The target is an archaeal thioredoxin.

Target sequence: MAYKTLTPDNFTNLVNDSKVPVIIDFFADWCGPCKLMTPIFDKLSNVYDGKLNFLKLDTDAHPELAGRFSVQGIPSLIVLNNGSEVGRIVGFAPEQILKQRIDSIIKGL

Starting nanobody, numbered sequentially along the chain: QVQLVESGGGLVQVGGSLRLSCVVSGSNLIGADMGWYRQAPGKRREMVADIDSDGSTEYAGSVKGRFTISRDNAKKTSYLQMNNVKPEDTGVYYCRLERFASYWGQGTQVTVSS

This is the structural model for those sequences.
């Protein structure tokens, strides 16, 4: 299962109306660490199929939406449950560390 | 928390000069690359200048020879000296810091008028 592209137009449908928590990868094309994260994020989107919905947001294309989450560093992975932020991870991390951080954030949800 | 604060923007006449500053808090600059990007209304951000951790620089063709990037690691500051400015240099200028993440500030407006 691959990630979906998040925009202002589909935000309510993909985030607010989601039946499971969502994780949003805030990125930009010029961001070197973001490029290193992309294959890990894609792999993890399959690992969490049915448990956590994976979304990506281009911060250059949608700076107002990035600003609403106070994102001034990328990559930023922000987890939302029922429309509310429950945790975030800033910066590139190896797959094992990233998975451990995600599991910690979604534990008990 | 890593924060970048740009300053020094404002109104400048065509052909004039302006110096932008970017102060970093919440991190040192060791091993980090720094840069400046700009965004004109309705356009995506474009690279202006980069300076790596060892001091090597790179510039956009449109500013080469007119703009100079520098850094002061002790003051946690990056500078962009803008000389001989043109109307197309108008935009919001963002500082960038990159290591394991890329960070930017809120930007400082530069407006070039005749």
């Amino acid at each position: 299962m691959a990630y979906k592209t998040l925009t202002p137009d589909n935000f309510t449908n993909l985030v607010n109306d989601s039946k499971v928590p969502v994780i949003i990868d805030f990125f930009a094309d010029w961001c070197g660490p973001c490029k290193l994260m992309t294959p890990i994020f894609d792999k993890l989107s399959n690992v969490y199929d049915g448990k956590l919905n994976f979304l990506k947001l281009d911060t250059d294309a949608h700076p107002e939406l990035a600003g609403r989450f106070s994102v001034q560093g990328i990559p930023s992975l922000i987890v939302l449950n029922n429309g509310s932020e429950v945790g975030r991870i800033v910066g590139f991390a190896p797959e094992q560390i990233l998975k451990q951080r995600i599991d910690s954030i979604i534990k008990g949800l | 928390q890593v924060q970048l604060v740009e300053s020094g923007g404002g109104l400048v006449q065509v052909g004039g000069s302006l110096r932008l500053s970017c102060v970093v808090s919440g991190s040192n600059l060791i091993g980090a690359d720094m840069g400046w990007y700009r965004q004109a209304p309705g356009k995506r951000r474009e690279m202006v200048a980069d300076i790596d951790s060892d001091g090597s620089t790179e510039y956009a063709g449109s500013v080469k020879g007119r703009f100079t990037i520098s850094r002061d690691n002790a003051k946690k500051t990056s500078y962009l000296q803008m000389n001989n400015v043109k109307p197309e240099d108008t935009g919001v200028y963002y500082c960038r810091l990159e290591r394991f993440a890329s960070y930017w500030g809120q930007g400082t407006q530069v407006t070039v008028s005749s």

All structures and binding changes described here come from computation, and none has been measured.

Round 1 makes F100V/S102N in the binder's CDR3 loop. F100 forms a backbone hydrogen bond with target F92, while S102 forms one with target I74 and rests against W30. Introducing the pair is predicted to lower binding. The variant cannot be placed reliably on the target, so its contacts are unknown, and the starting design remains the current lead.

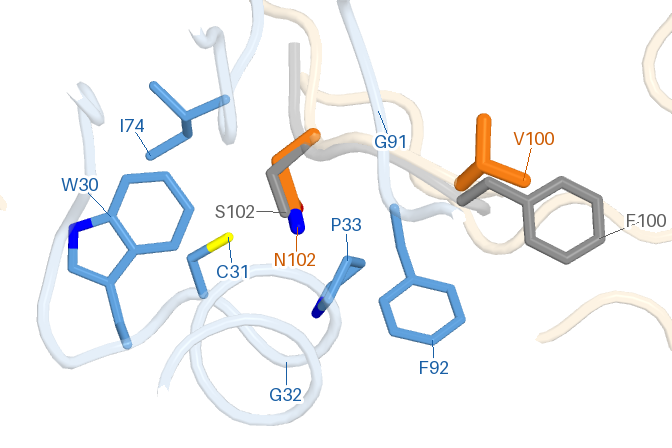
Binder changes F100V/S102N near target W30, I74 and F92, with old side chains gray, new ones orange and target residues blue. The close-ups each come from a single predicted structure, whose polar contacts are dashed; the text goes by what most predictions agree on, which may be fewer bonds.

Round 2 tests E98K/S102Q, reversing the charge of a residue that lies against target P33 and lengthening the serine beside target W30. For predicted binding, the combination is harmful. No dependable pose emerges. A polar amide may suit the W30 surface poorly, but the charge reversal could equally be responsible.

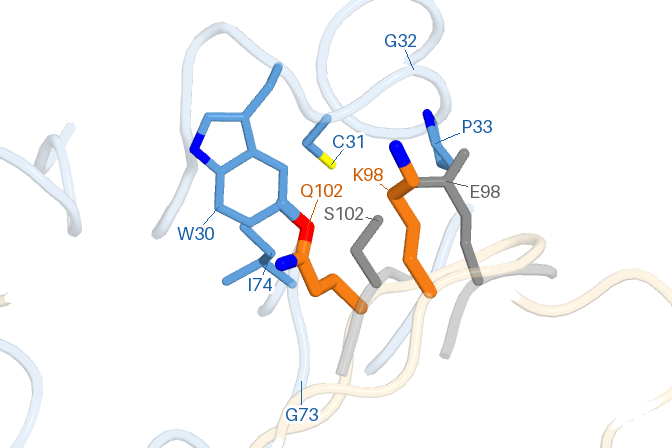
E98K/S102Q beside target W30, P33 and I74.

Round 3 combines E98D/F100L/A101T. E98 and F100 meet target P33 and F92 respectively, and A101 only grazes target P33, I74, P75, V90 and G91. Modelled with the target, this variant is seemingly a weaker binder. Its placement is uncertain, and the loss cannot be assigned to any one change.

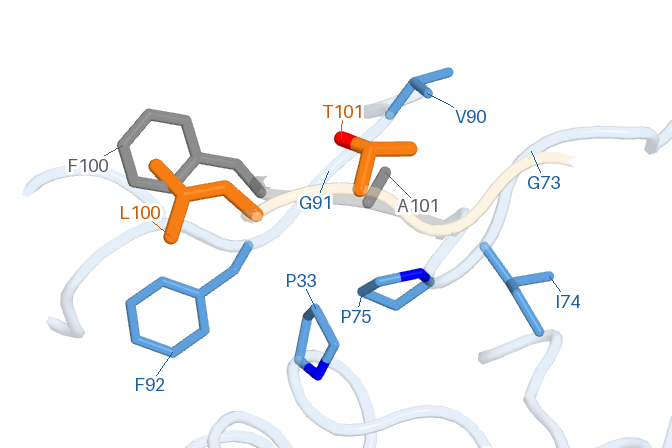
F100L/A101T with target I74, V90, G91 and F92.

Round 4 applies F100Y/S102N to the residues whose backbones pair with target F92 and I74. These changes are expected to reduce binding, again without a reliable pose. Keeping an aromatic ring at position 100 thus does not rescue a design carrying N102, although the asparagine is not tested alone.

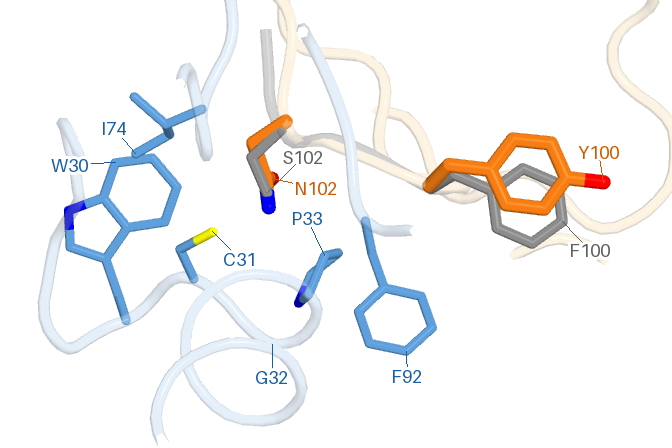
F100Y/S102N near target W30, I74 and F92.

Round 5 introduces R99F/A101V. R99 brushes target P33, and A101 sits loosely by target I74, V90 and G91. The computed effect on binding is unfavorable. Both replacements are hydrophobic, but with no settled pose it is unclear whether either reaches the target.

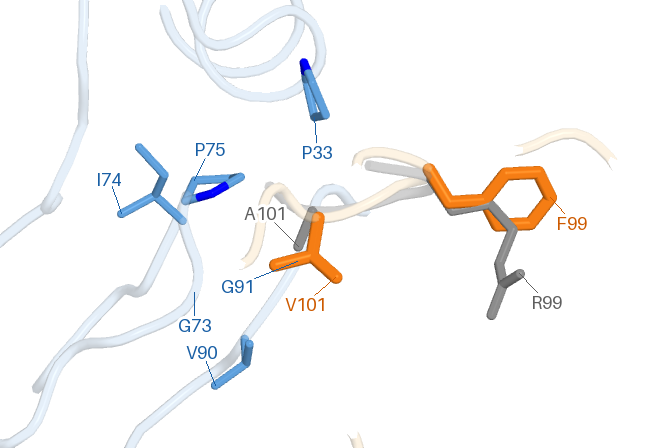
R99F/A101V beside target P33, I74 and V90.

Round 6 tests F100Q/A101P/Y103K, changing the backbone partner of target F92, the loosely fitting alanine, and a tyrosine that lies against target G73 and V90. The modelled variant appears to bind more weakly, and its position is unresolved. Proline lacks a backbone NH and restricts the chain, which may disturb a segment that binds through its backbone. The starting design is still the current lead.

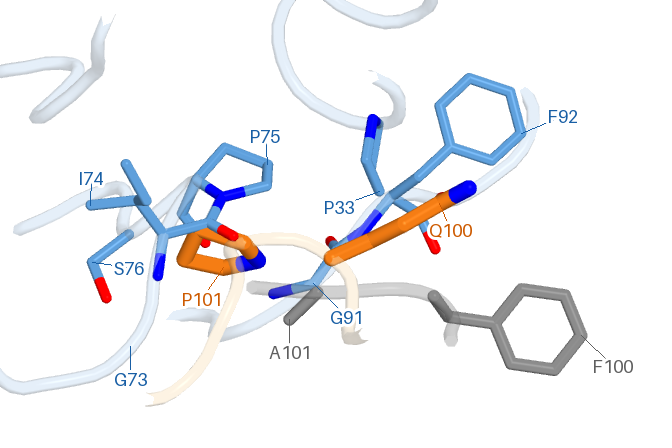
F100Q/A101P laid onto the earlier design's pose, near target I74, P75, G91 and F92.

Round 7 makes A32Y/A101V/S102M. Binder A32, in CDR1, has no persistent target contact, A101 has only glancing ones, and S102 meets target W30 and I74. Introducing these changes is predicted to raise binding, and the variant becomes the current lead.

V101 now packs against target G73, I74, V90 and G91. M102 keeps the backbone bond to I74 and packs against W30, C31 and I74, while Y32 makes no lasting contact. Better filling of this nonpolar surface probably outweighs the loss of binder Y103's contact with target V90 and of binder W104's backbone bond to target Q72. V101 also appeared in round 5, so any benefit from it depends on the accompanying changes.

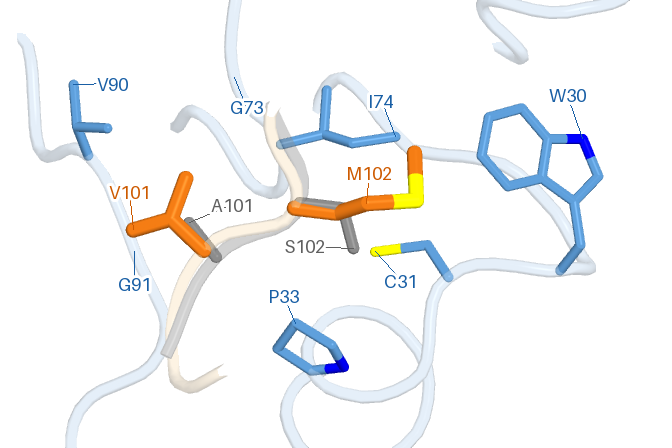
A101V/S102M against target W30, C31, I74 and V90.

Round 8 applies R96I/F100N in CDR3. In the current lead, R96 only skims target W30, and F100 bonds to target F92 through its backbone. For predicted binding, the pair is beneficial, and both changes are carried forward.

N100 retains the backbone pairing, adds a side-chain hydrogen bond to the F92 backbone and packs against that residue. I96 has no stable target contact, and M102 stops packing against target I74. The short amide's new bond is a plausible source of the gain, though an indirect effect of I96 cannot be excluded.

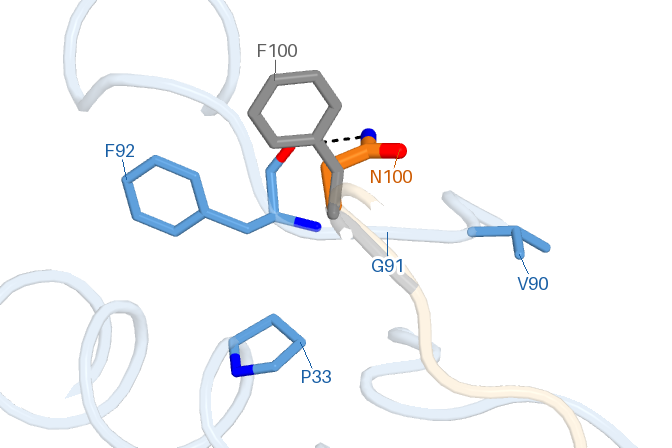
F100N beside target G91 and F92.

Round 9 combines R99K/V101F/M102E. R99 lightly touches target P33, V101 fills the surface around target I74 and V90, and M102 covers target W30 and C31. In the model, this variant is a much weaker binder, with no trustworthy pose. Phenylalanine may be too large for the valine's site, and glutamate would put a charge against nonpolar groups.

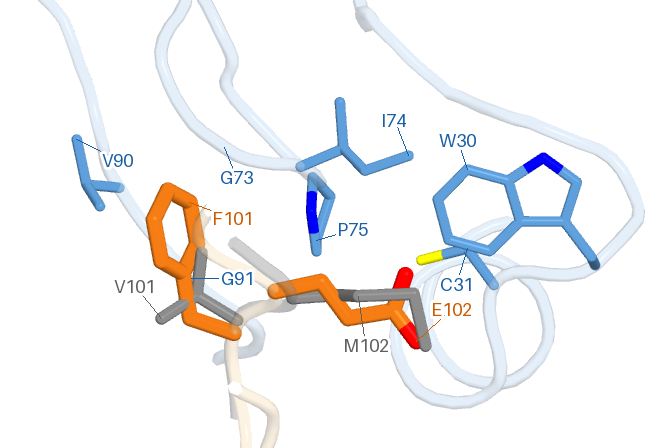
V101F/M102E near target W30, C31, I74 and V90.

Round 10 tests E98Y/N100L. E98 rests on target P33, and N100 bonds to the target F92 backbone through both main chain and side chain. Introducing the pair is expected to lower binding sharply, and the complex is poorly defined. Leucine is close to asparagine in size but has no side-chain hydrogen bonding, which may explain part of the loss.

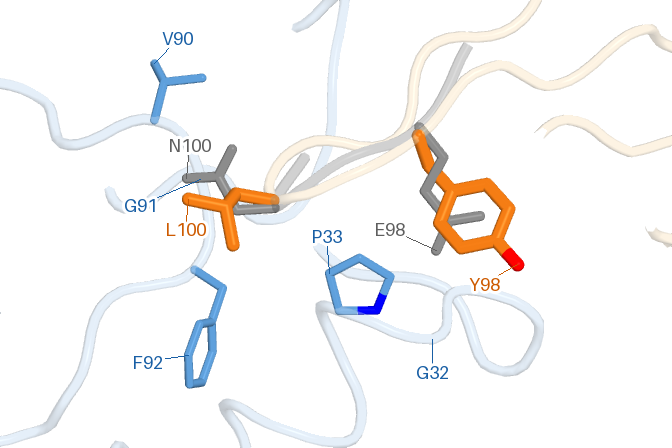
E98Y/N100L near target P33 and F92.

Round 11 makes N100S/Y103F, shortening the partner of target F92 and removing the hydroxyl from the ring that lies on target G73. For computed binding, the changes are detrimental. S100 keeps the backbone pairing but loses the side-chain bond and packing with F92, while F103 contacts target G73 and V90. Serine is probably too short to substitute for the amide.

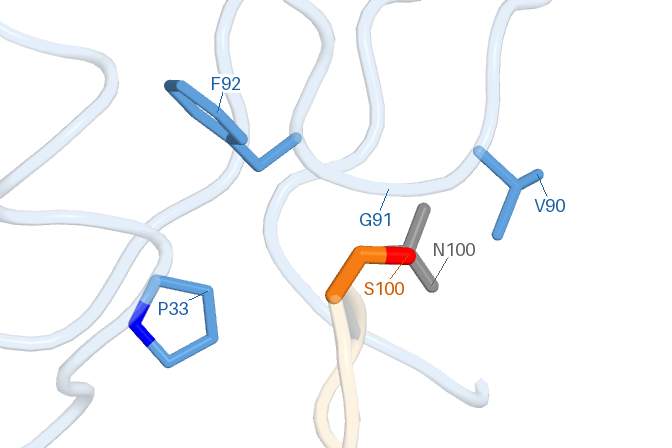
N100S with target G91 and F92.

Round 12 applies N100R/Y103S to the same residues, which meet target F92 and G73. The modelled variant is seemingly a weaker binder. R100 preserves only the backbone pairing, S103 just brushes target Q72 and G73, and M102 gains contact with target P33. Arginine can donate hydrogen bonds, but perhaps extends too far to reach back to the F92 backbone.

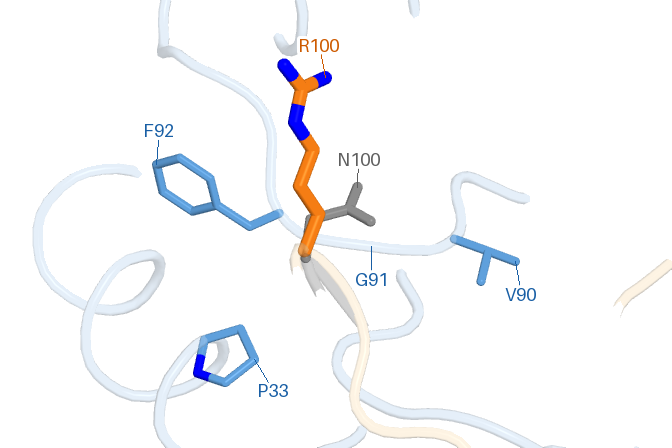
N100R with target P33 and F92.

Round 13 introduces N100Q/Y103G, lengthening the amide at target F92 by one carbon and removing the side chain over target G73. These changes are predicted to reduce binding greatly, and no credible pose results. The longer amide may miss its partner, and glycine may make the loop too flexible.

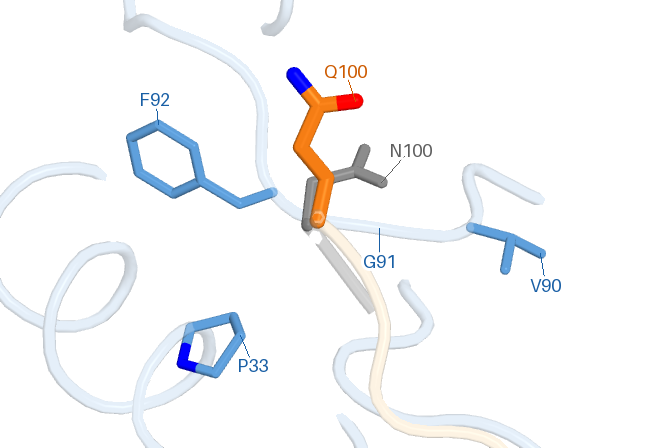
N100Q near target G91 and F92.

Round 14 tests R99M/V101S. R99 grazes target P33, and V101 packs against target G73, I74, V90 and G91. The effect on predicted binding is harmful, so the round 8 design remains the current lead.

M99 stays marginal, and S101 trades the valine's packing for a hydrogen bond to the I74 backbone. Binder R45, I96 and M102 gain contacts, but N100 loses its side-chain bond, E98 leaves target P33 and binder R44 loses a salt bridge to target D60. A polar bond apparently does not compensate for nonpolar filling at position 101, although these wider shifts may contribute.

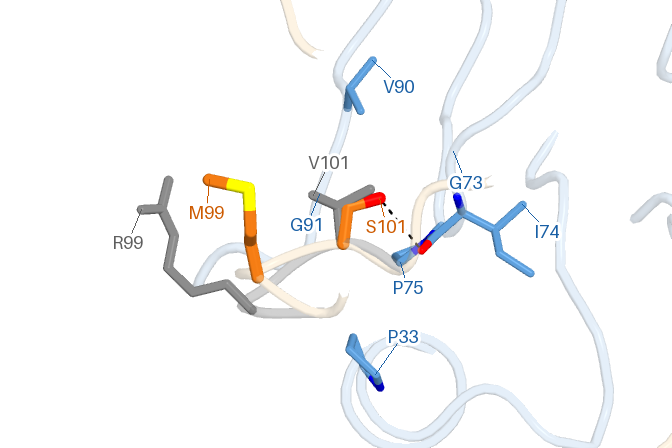
R99M/V101S beside target P33, I74 and V90.

Round 15 makes R99S/Y103T, shrinking the residue that skims target P33 and the one that lies on target G73. Modelled in the complex, this variant is seemingly a far stronger binder and becomes the current lead.

S99 and T103 make only faint contact, with target P33 and with target Q72 and G73 respectively. Elsewhere, binder R45 gains a backbone hydrogen bond to target D60, M102 packs against P33 and W104 against W30. R44's salt bridge to D60 is lost, as is the packing of E98 on P33 and N100 on F92. Smaller side chains may let the loop settle better while N100 and V101 hold it in place. Similar shifts occurred in round 14, however, so contacts do not fully explain the gain.

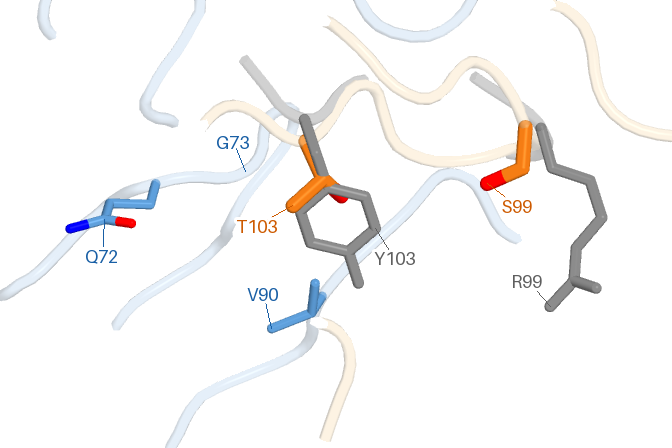
R99S/Y103T near target Q72, G73 and V90.

Round 16 applies N100I/V101W, replacing the amide bonded to target F92 and the valine seated against target G73, I74, V90 and G91. Introducing the pair is predicted to lower binding substantially.

I100 keeps only the backbone pairing, and W101 contacts only V90 and G91. Binder W104 loses its backbone bond to target Q72, which T103 now bonds to instead. E98 regains target P33, and R44 stops packing on target D60. The bulky indole probably displaces the loop, compounding the loss of the amide.

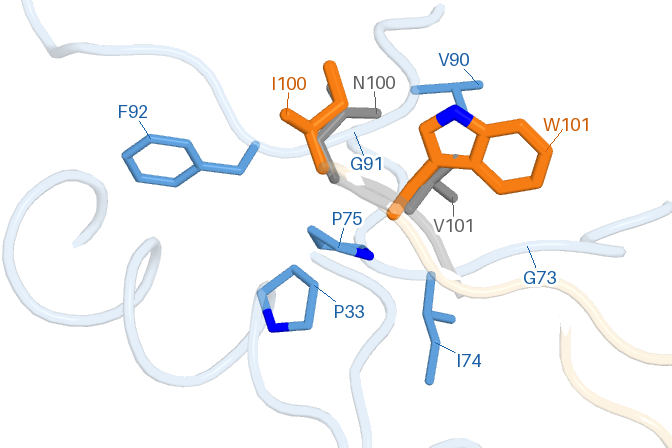
N100I/V101W with target I74, V90, G91 and F92.

The best design is that of round 15, carrying A32Y/R96I/R99S/F100N/A101V/S102M/Y103T. It has a confidently modelled interface and is predicted to bind far better than the start.

Final sequence: QVQLVESGGGLVQVGGSLRLSCVVSGSNLIGYDMGWYRQAPGKRREMVADIDSDGSTEYAGSVKGRFTISRDNAKKTSYLQMNNVKPEDTGVYYCILESNVMTWGQGTQVTVSS

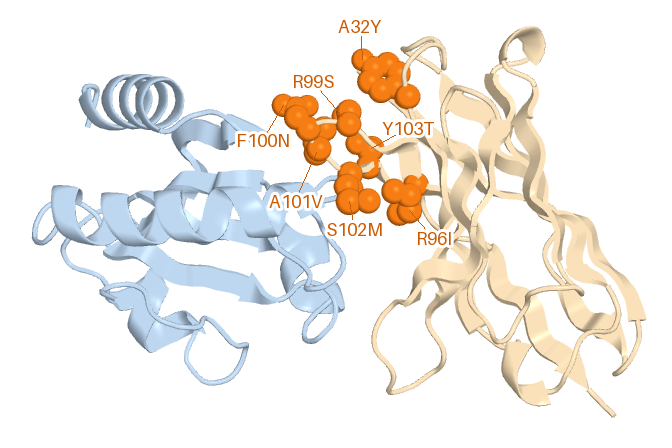
The whole final complex, with the target pale blue, the binder pale orange and side chains that differ from the start as orange spheres.

For this target, the predictions favor a CDR3 that pairs its backbone with target F92 and I74 through binder positions 100 and 102. The preferred side chains are a short amide at 100 to bond with the F92 backbone, a compact hydrophobe at 101 against G73, I74, V90 and G91, and a flexible hydrophobe at 102 over W30, C31 and P33. Serine at 99 and threonine at 103 are favored together, despite little direct contact.

The unchanged framework completes the interface. Binder Y37, R45 and W104 pack against target W30, and W104 also bonds to the Q72 backbone. Binder R44 forms salt bridges with target D29 and D58, and R45 forms one with D60, suggesting that aromatic packing and positive charge are worth retaining here.

The predictions disfavor designs that replace N100, put bulky or polar residues at 101, place an amide or acid at 102, or alter E98. Because every round combines changes, these preferences for individual positions remain inferences.